Side-chain changes in a minibinder against a GntR family transcriptional regulator

Target, a GntR family transcriptional regulator: MIHLDYKDSRPIYEQVADRLKELMILGVLEEDVQMPSVRSLATELSINPNTIQRAYAELERNGFIYSVKGRGSFVGSISKLREQKRRELEEKVAALAAEARSLGIDKKEFTRMAEEQFGGEEIV

Starting binder: NPYVNRLRALLPSAIFAYLWLRAADDDELEDFVERVIRVFKREVRKIRREMARARMSRRDREEAEELIEQIEEAIELMEEELEEVRREKRARR

Predicted starting complex, target first:
């Protein structure tokens, strides 16, 4: 609950799946690490087990975890996840650029906005 | 502020990681917990170094320090889990 954003309008299972993907990107969850059982994780997070099951199913559908019969679920391809995240980032940048153009923000100013976020240089 | 934003994203991940560690049941748990702690400590240290070179408002710097403190508290909980794992491992010897 504390780790989930109540103001986020997305379904809770998507929020859980996204949090797990963030841990994979950070290097916390390495490839082939065993996932906790749905029930154990649901208990620790105080979330309905069905919600965790849906999050695991989404991750498995995309190849980010895999199941071994009788053994449970395991972290899958991190490189595939990074590639997906890169594509998603490119799409978000394209959308932001289109919005910037509709506001009259040119390429130079848009680039400056991005630069300010990477270095923290002069934010006044 | 970019540093505040990075810390706001990092805090829930640290809390989630701690809760994950409590749910985990793995023979290699000690090494896993150590790695998790190292990752979050590295991220906080990196952000602190960048903040030290950055121009930040007083308000933003204060908010960032509050977030860092909360992340460090989550790391302390992970370190307690590590000691528990080590204690159980010694008892099995």
């Amino acid at each position: 609950m504390i780790h989930l954003d109540y103001k986020d309008s997305r379904p809770i299972y998507e929020q859980v799946a996204d949090r797990l993907k963030e841990l994979m990107i950070l290097g916390v969850l390495e490839e082939d690490v065993q996932m906790p059982s749905v029930r154990s994780l649901a208990t620790e997070l105080s979330i309905n087990p069905n919600t965790i099951q849906r999050a695991y199913a989404e991750l498995e559908r995309n190849g980010f975890i895999y199941s071994v019969k009788g053994r449970g679920s395991f972290v899958g391809s991190i490189s595939k996840l990074r590639e997906q995240k890169r594509r998603e980032l490119e799409e978000k940048v394209a959308a932001l650029a289109a919005e910037a153009r509709s506001l009259g923000i040119d390429k130079k100013e848009f680039t400056r906005m991005a630069e300010e976020q990477f270095g923290g240089e002069e934010i006044v | 502020n970019p540093y505040v934003n990075r810390l706001r994203a990092l805090l829930p991940s640290a809390i989630f990681a701690y809760l994950w560690l409590r749910a985990a049941d793995d023979d290699e748990l000690e090494d896993f917990v150590e790695r998790v702690i190292r990752v979050f400590k590295r991220e906080v240290r990196k952000i602190r170094r960048e903040m030290a070179r950055a121009r930040m408002s007083r308000r933003d710097r204060e908010e960032a320090e509050e977030l860092i403190e909360q992340i460090e508290e989550a790391i302390e909980l992970m370190e307690e889990e590590l000691e528990e794992v080590r204690r159980e491992k010694r008892a099995r010897r």

All structures and binding effects described here are computed predictions, not measurements.

1. In the starting binder, which serves as the first working design, Arg22 on helix 1 lies against target Glu44 and forms a salt bridge with it. What does Arg22→Trp do?

Prediction: The variant is inferior by the score, so Arg22 stays. Tryptophan still touches Glu44 but cannot pair with its charge, and new helix 2 contacts with target Leu26 and Val28 do not compensate. A bulky, neutral ring probably suits this acidic neighbor less than a flexible, positive side chain.

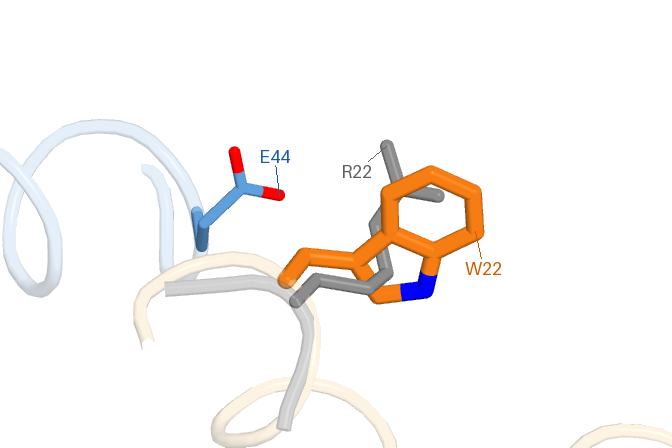
Arg22→Trp beside target Glu44, with the old side chain in gray, the new one in orange and the target residue in blue. Only one of the repeated predictions is pictured each time, with dashes for its possible hydrogen bonds; the text goes by what most predictions agree on, which may be fewer bonds.

2. Binder Phe16, on helix 1, contacts target His3, Arg19, Leu20, Leu23 and Leu45, while Phe32, on helix 2, meets target Leu29. How does Phe16→Gln/Phe32→Ile fare?

Prediction: It is about level by the score, and neither mutation is kept. Gln16 reaches only target Ile2 and Arg19, while binder Ile32 and Trp20 both pick up target Val33. A loss at position 16 may be offset by a gain at 32, but the pair does not separate these effects.

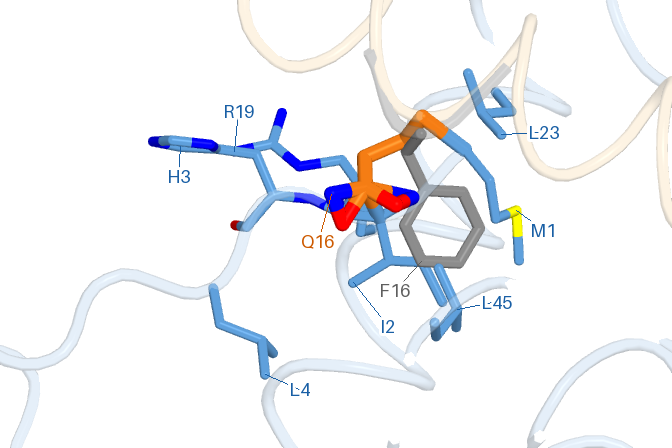
Phe16→Gln among target residues including Ile2, His3, Arg19, Leu23 and Leu45.

3. Binder Ile15, on helix 1, rests against target His3. What follows from Ile15→Gln?

Prediction: This variant is superior by the score and becomes the working design. Glutamine keeps the His3 contact, binder Phe16 gains target Ile2, and binder Leu19 gains target Met1 and Ile2. An amide, able to donate and accept hydrogen bonds, is plausibly a better partner for histidine than a hydrocarbon is.

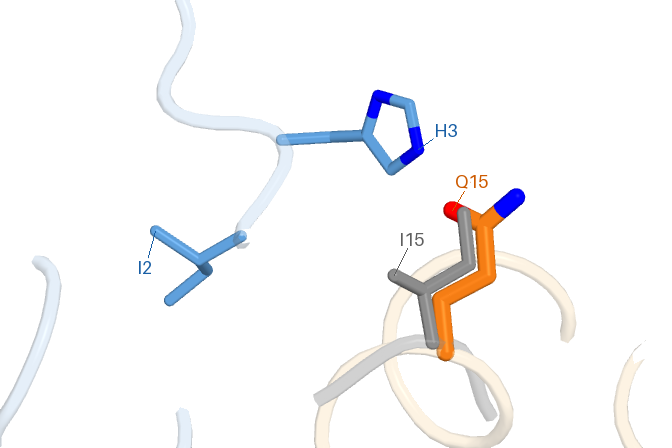
Ile15→Gln with target Ile2 and His3.

4. On helix 1, binder Ser13 hydrogen-bonds to target Glu22, and Gln15 touches target His3. What is the effect of Ser13→Ala/Gln15→Ile?

Prediction: The pair is inferior by the score and is set aside. Ala13 loses the hydrogen bond and only grazes target Glu22, Leu23 and Leu26. Ile15 still meets His3, but neighboring contacts with target Met1 and Ile2 are lost. Given variant 3, removing the glutamine could account for the decline on its own.

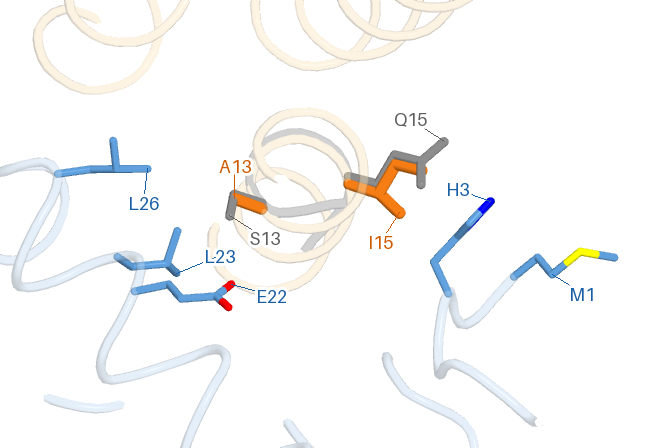
Ser13→Ala/Gln15→Ile with target Met1, His3, Glu22, Leu23 and Leu26.

5. Binder Val36, on helix 2, sits against Val28 in a target loop. How does Val36→Ala compare with the working design?

Prediction: Alanine is superior by the score and is carried forward with Gln15. It only brushes Val28, but binder Arg35 now reaches that residue, and binder Trp20 trades target Val33 for target Leu20 and Met35. The smaller side chain may let its neighbors settle closer, and alanine also favors a helix more than valine does.

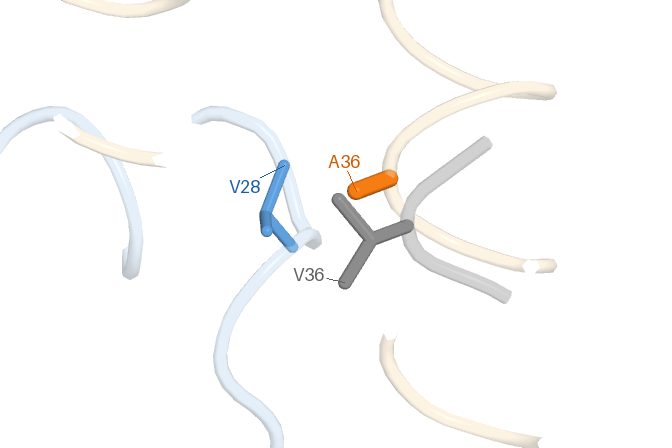
Val36→Ala next to target Val28.

6. Binder Ala23, at the end of helix 1, is surrounded by target Pro36, Ser40, Leu41 and Glu44. What happens with Ala23→Val?

Prediction: The variant is far inferior by the score, and Ala23 remains. Valine touches the same residues, while binder Ala17 loses its contact with target Leu23. The site seems to have room for little more than a methyl group, so a branched side chain probably shifts the helix.

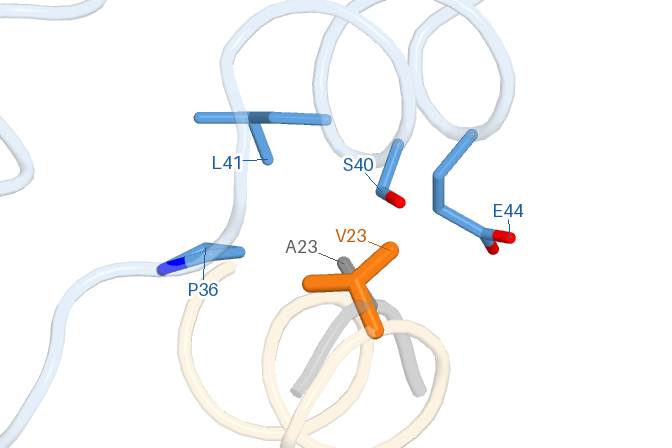
Ala23→Val among target Pro36, Ser40, Leu41 and Glu44.

7. Binder Leu19, on helix 1, contacts target Ile2 and Leu45. What comes of Leu19→Lys?

Prediction: By the score, little changes, and the working design keeps leucine. Lysine gives up Ile2 but still lies against Leu45. Its methylene groups can probably stand in for leucine while its charged tip stays in water.

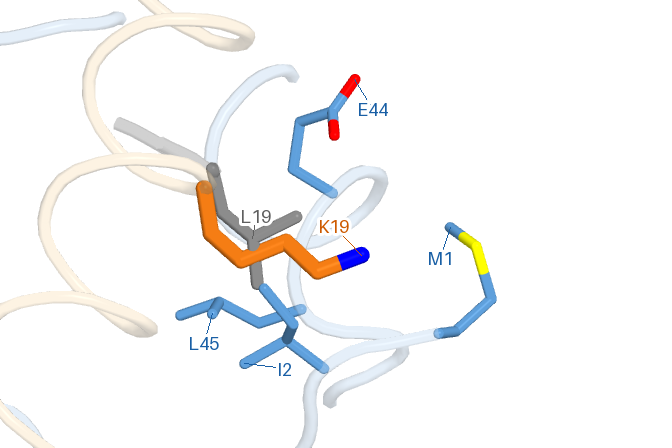
Leu19→Lys with target Met1, Ile2, Glu44 and Leu45.

8. Binder Trp20, on helix 1, touches target Leu20, Leu29, Met35 and Pro36, and binder Ala23 faces target Pro36, Ser40, Leu41 and Glu44. Where does Trp20→Tyr/Ala23→Ile stand?

Prediction: It is far inferior by the score and is dropped. Tyr20 loses Met35, Ile23 keeps the neighbors alanine had, and binder Leu19 parts from target Ile2. Crowding at position 23 is the likely cause in light of variant 6, although tyrosine may contribute.

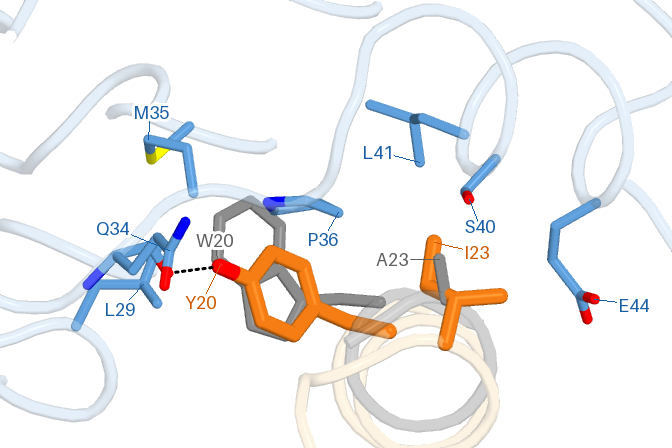
Trp20→Tyr/Ala23→Ile with target residues including Leu29, Met35, Pro36, Ser40, Leu41 and Glu44.

9. Binder Arg22 still forms its salt bridge with target Glu44. How does the design respond to Arg22→Lys?

Prediction: The two are comparable by the score, so arginine stays. Lysine touches Glu44 without a modelled salt bridge. Read with variant 1, this suggests that a flexible, positive side chain near the glutamate matters more than the exact pairing.

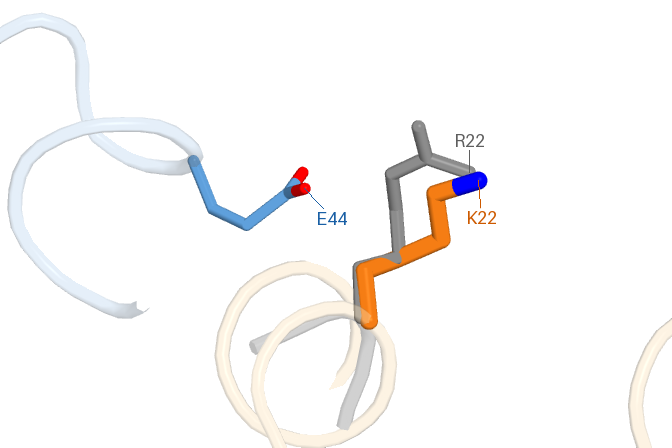
Arg22→Lys beside target Glu44.

10. Binder Val39, on helix 2, lies across target Leu26 and Val28. What does Val39→Phe bring?

Prediction: Phenylalanine is far inferior by the score and is not adopted. It keeps only Leu26, and binder Arg35 also loses Val28. The ring is probably too large to let helix 2 lie close to this target loop.

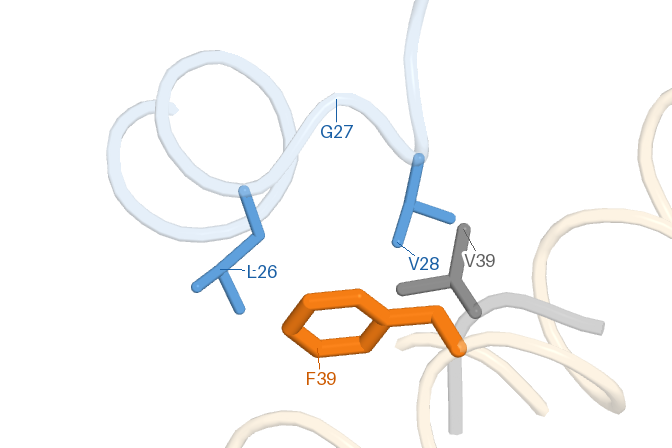
Val39→Phe with target Leu26, Gly27 and Val28.

11. On helix 2, binder Ala36 lightly touches target Val28, and Phe40 covers target Leu26 and Val28. What is the result of Ala36→Thr/Phe40→Ser?

Prediction: The variant is far inferior by the score, leaving the working design unchanged. It cannot be placed reliably on the target, so its contacts are unknown. Putting hydroxyl groups at a hydrophobic patch while removing a large ring is a plausible cause, but neither mutation can be blamed alone.

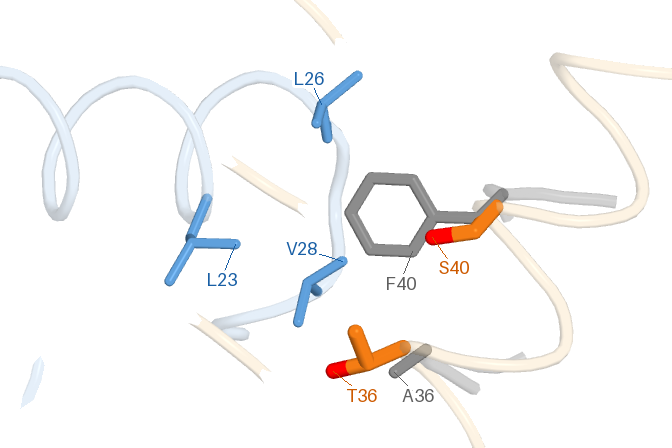
Ala36→Thr/Phe40→Ser with target Leu23, Leu26 and Val28.

12. Binder Phe16 now contacts target Ile2, Arg19, Leu20, Leu23 and Leu45. How does Phe16→Tyr turn out?

Prediction: Tyrosine is inferior by the score, so Phe16 is retained. The new ring keeps Arg19 and Leu45 and reaches target Val16, but loses the other partners. A polar group appears to fit poorly among the target's leucines. Glutamine in variant 2 also lost contacts here, though its companion mutation may have hidden the cost.

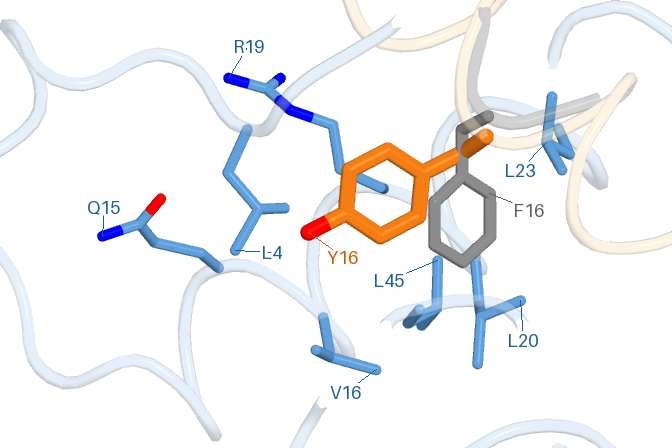
Phe16→Tyr among target residues including Val16, Arg19, Leu20, Leu23 and Leu45.

13. Binder Trp20 sits among target Leu20, Leu29, Met35 and Pro36. What is the outcome of Trp20→Leu?

Prediction: Leucine is superior by the score and joins Gln15 and Ala36 in the working design. It exchanges target Met35 for Leu41 and keeps the other contacts, while binder Arg42 gains a hydrogen bond to the backbone of target Leu26. With binder Phe32 also bearing on target Leu29, a smaller hydrophobic residue may fit the shared space more easily.

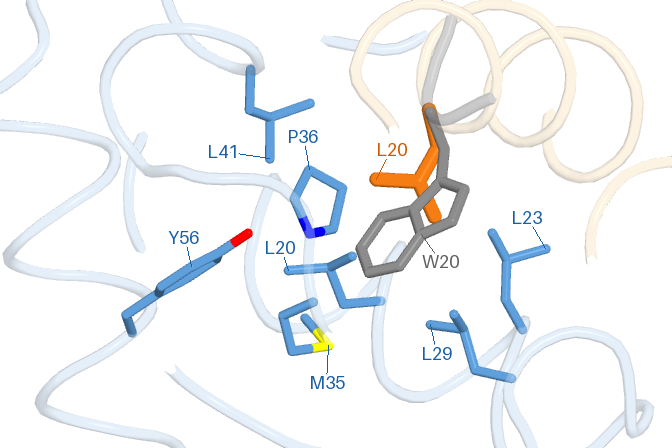
Binder Trp20→Leu among target residues including Leu20, Leu29, Met35, Pro36 and Leu41.

14. Binder Tyr3, near the start of helix 1, makes only glancing contact with target Gly119. What does Tyr3→Met change?

Prediction: The variant is roughly equal by the score, and Tyr3 stays. Methionine finds no consistent partner on the target. This peripheral position probably contributes little to predicted binding with either residue.

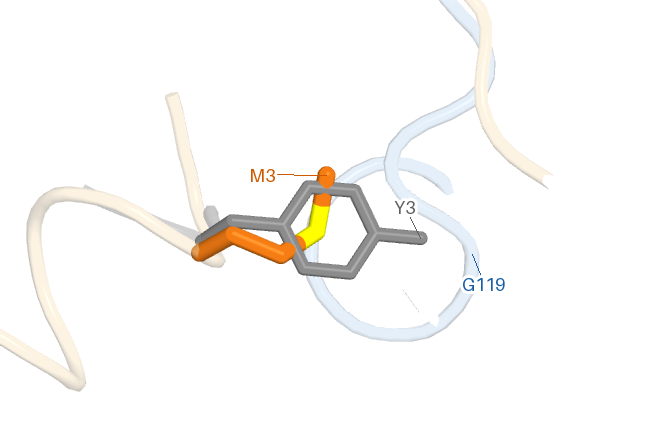
Tyr3→Met near target Gly119.

15. Binder Ala17, on helix 1, rests on target Leu23, and Ala24, in the following loop, just reaches target Pro36. How does Ala17→Gly/Ala24→Leu compare?

Prediction: It is about even by the score and is not carried forward. Gly17 has only faint contact with Leu23, whereas Leu24 settles against Pro36. A loss and a gain may cancel, or both mutations may matter little.

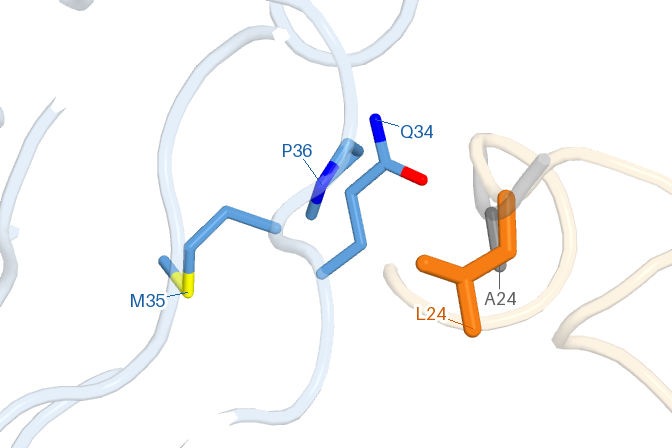
Ala24→Leu with target Gln34, Met35 and Pro36.

16. Binder Ser13 hydrogen-bonds to target Glu22. What does Ser13→Ala do by itself?

Prediction: The design is essentially unchanged by the score, and serine remains. Alanine skims target Glu22, Leu23 and Leu26 without the hydrogen bond, which may be worth little because water can replace it. This supports Gln15→Ile as the costly mutation in variant 4.

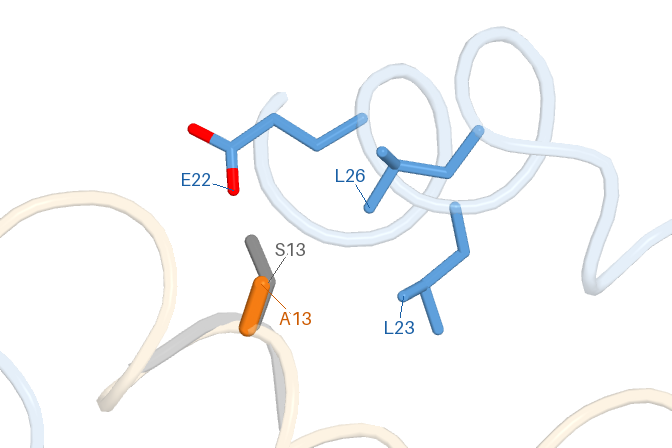
Ser13→Ala with target Glu22, Leu23 and Leu26.

17. The methyl group of binder Ala17 meets target Leu23. What follows from Ala17→Leu?

Prediction: The variant is far inferior by the score, so Ala17 stays. Leucine touches target Leu23 and Val28, and binder Phe40 gains Leu23, while binder Glu28 loses target Gln34. These contacts alone do not explain so large a drop. The extra bulk may act as a wedge where the two proteins otherwise sit close.

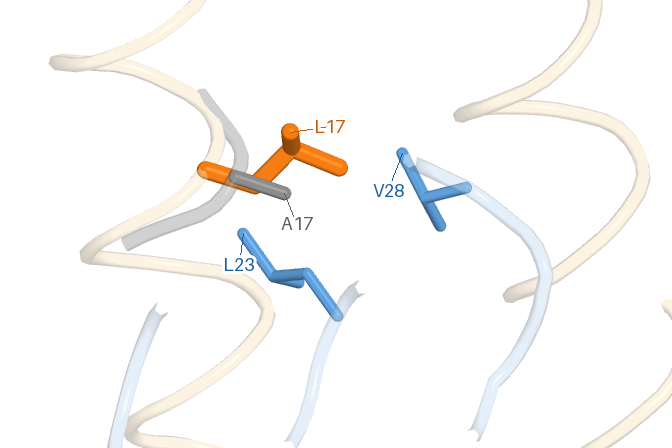
Ala17→Leu with target Leu23 and Val28.

18. Binder Leu20 contacts target Leu20, Leu29, Pro36 and Leu41, and binder Phe32 lies on target Val28 and Leu29. How does Leu20→Trp/Phe32→Val fare?

Prediction: The pair is superior by the score and enters the working design. Trp20 spans target Leu29, Val33, Met35 and Pro36, Val32 meets Val33, and binder Ala36 closes onto target Val28. Binder Glu28 and Arg42 lose their contacts with target Gln34 and Leu26, respectively. Since leucine was preferred alongside Phe32, the smaller valine may make room for tryptophan, although neither mutation is tested alone in this background.

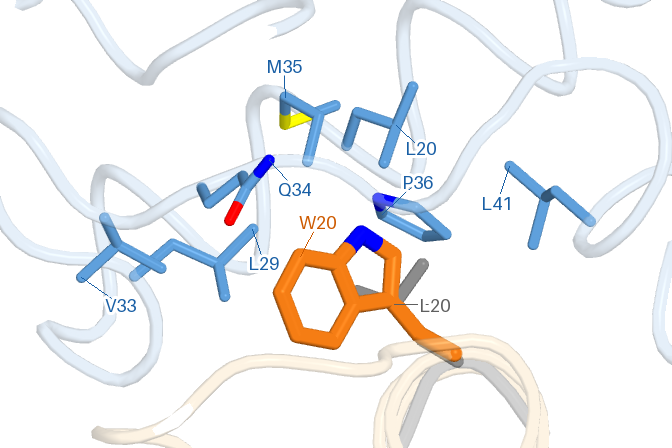
Binder Leu20→Trp among target residues including Leu20, Leu29, Val33, Met35, Pro36 and Leu41.

Variant 18 is the best design overall, far superior to the start by the score and with a confidently predicted interface. It carries Ile15→Gln/Phe32→Val/Val36→Ala, and position 20 has returned to its original tryptophan.

Final binder: NPYVNRLRALLPSAQFAYLWLRAADDDELEDVVERAIRVFKREVRKIRREMARARMSRRDREEAEELIEQIEEAIELMEEELEEVRREKRARR

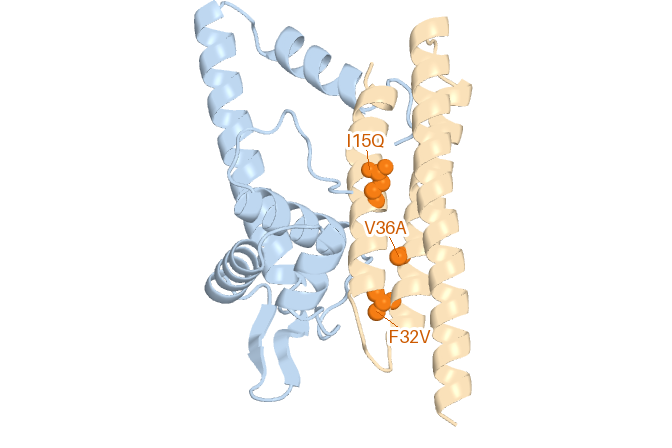
The whole final complex, with the target in pale blue, the binder in pale orange and the side chains that differ from the start as orange spheres.

The predictions favor a binder whose helix 1 combines large hydrophobic side chains with very small ones. Phe16 lies against target Arg19, Leu20, Leu23 and Leu45, and Trp20 covers the target loop from Leu29 to Pro36. Alanine suits the close approaches at position 17, opposite target Leu23, and position 23, opposite target Pro36, Ser40, Leu41 and Glu44. Polar partners complete this face: Gln15 hydrogen-bonds to target His3 in the final model, and arginine or lysine at 22 faces target Glu44.

On helix 2, the predictions favor compact nonpolar residues, with Val32 on target Val33 when paired with Trp20, Ala36 on target Val28, and Val39 on target Leu26 and Val28. The best design also keeps Phe40 on that patch and a salt bridge from Arg35 to target Glu30, though neither is tested alone. Binder positions 3, 13 and 19 tolerate the single mutations tried. The changes expected to weaken binding are added bulk at 17, 23 or 39, tyrosine at 16, isoleucine at 15, tryptophan at 22, and polar residues at 36 and 40 together.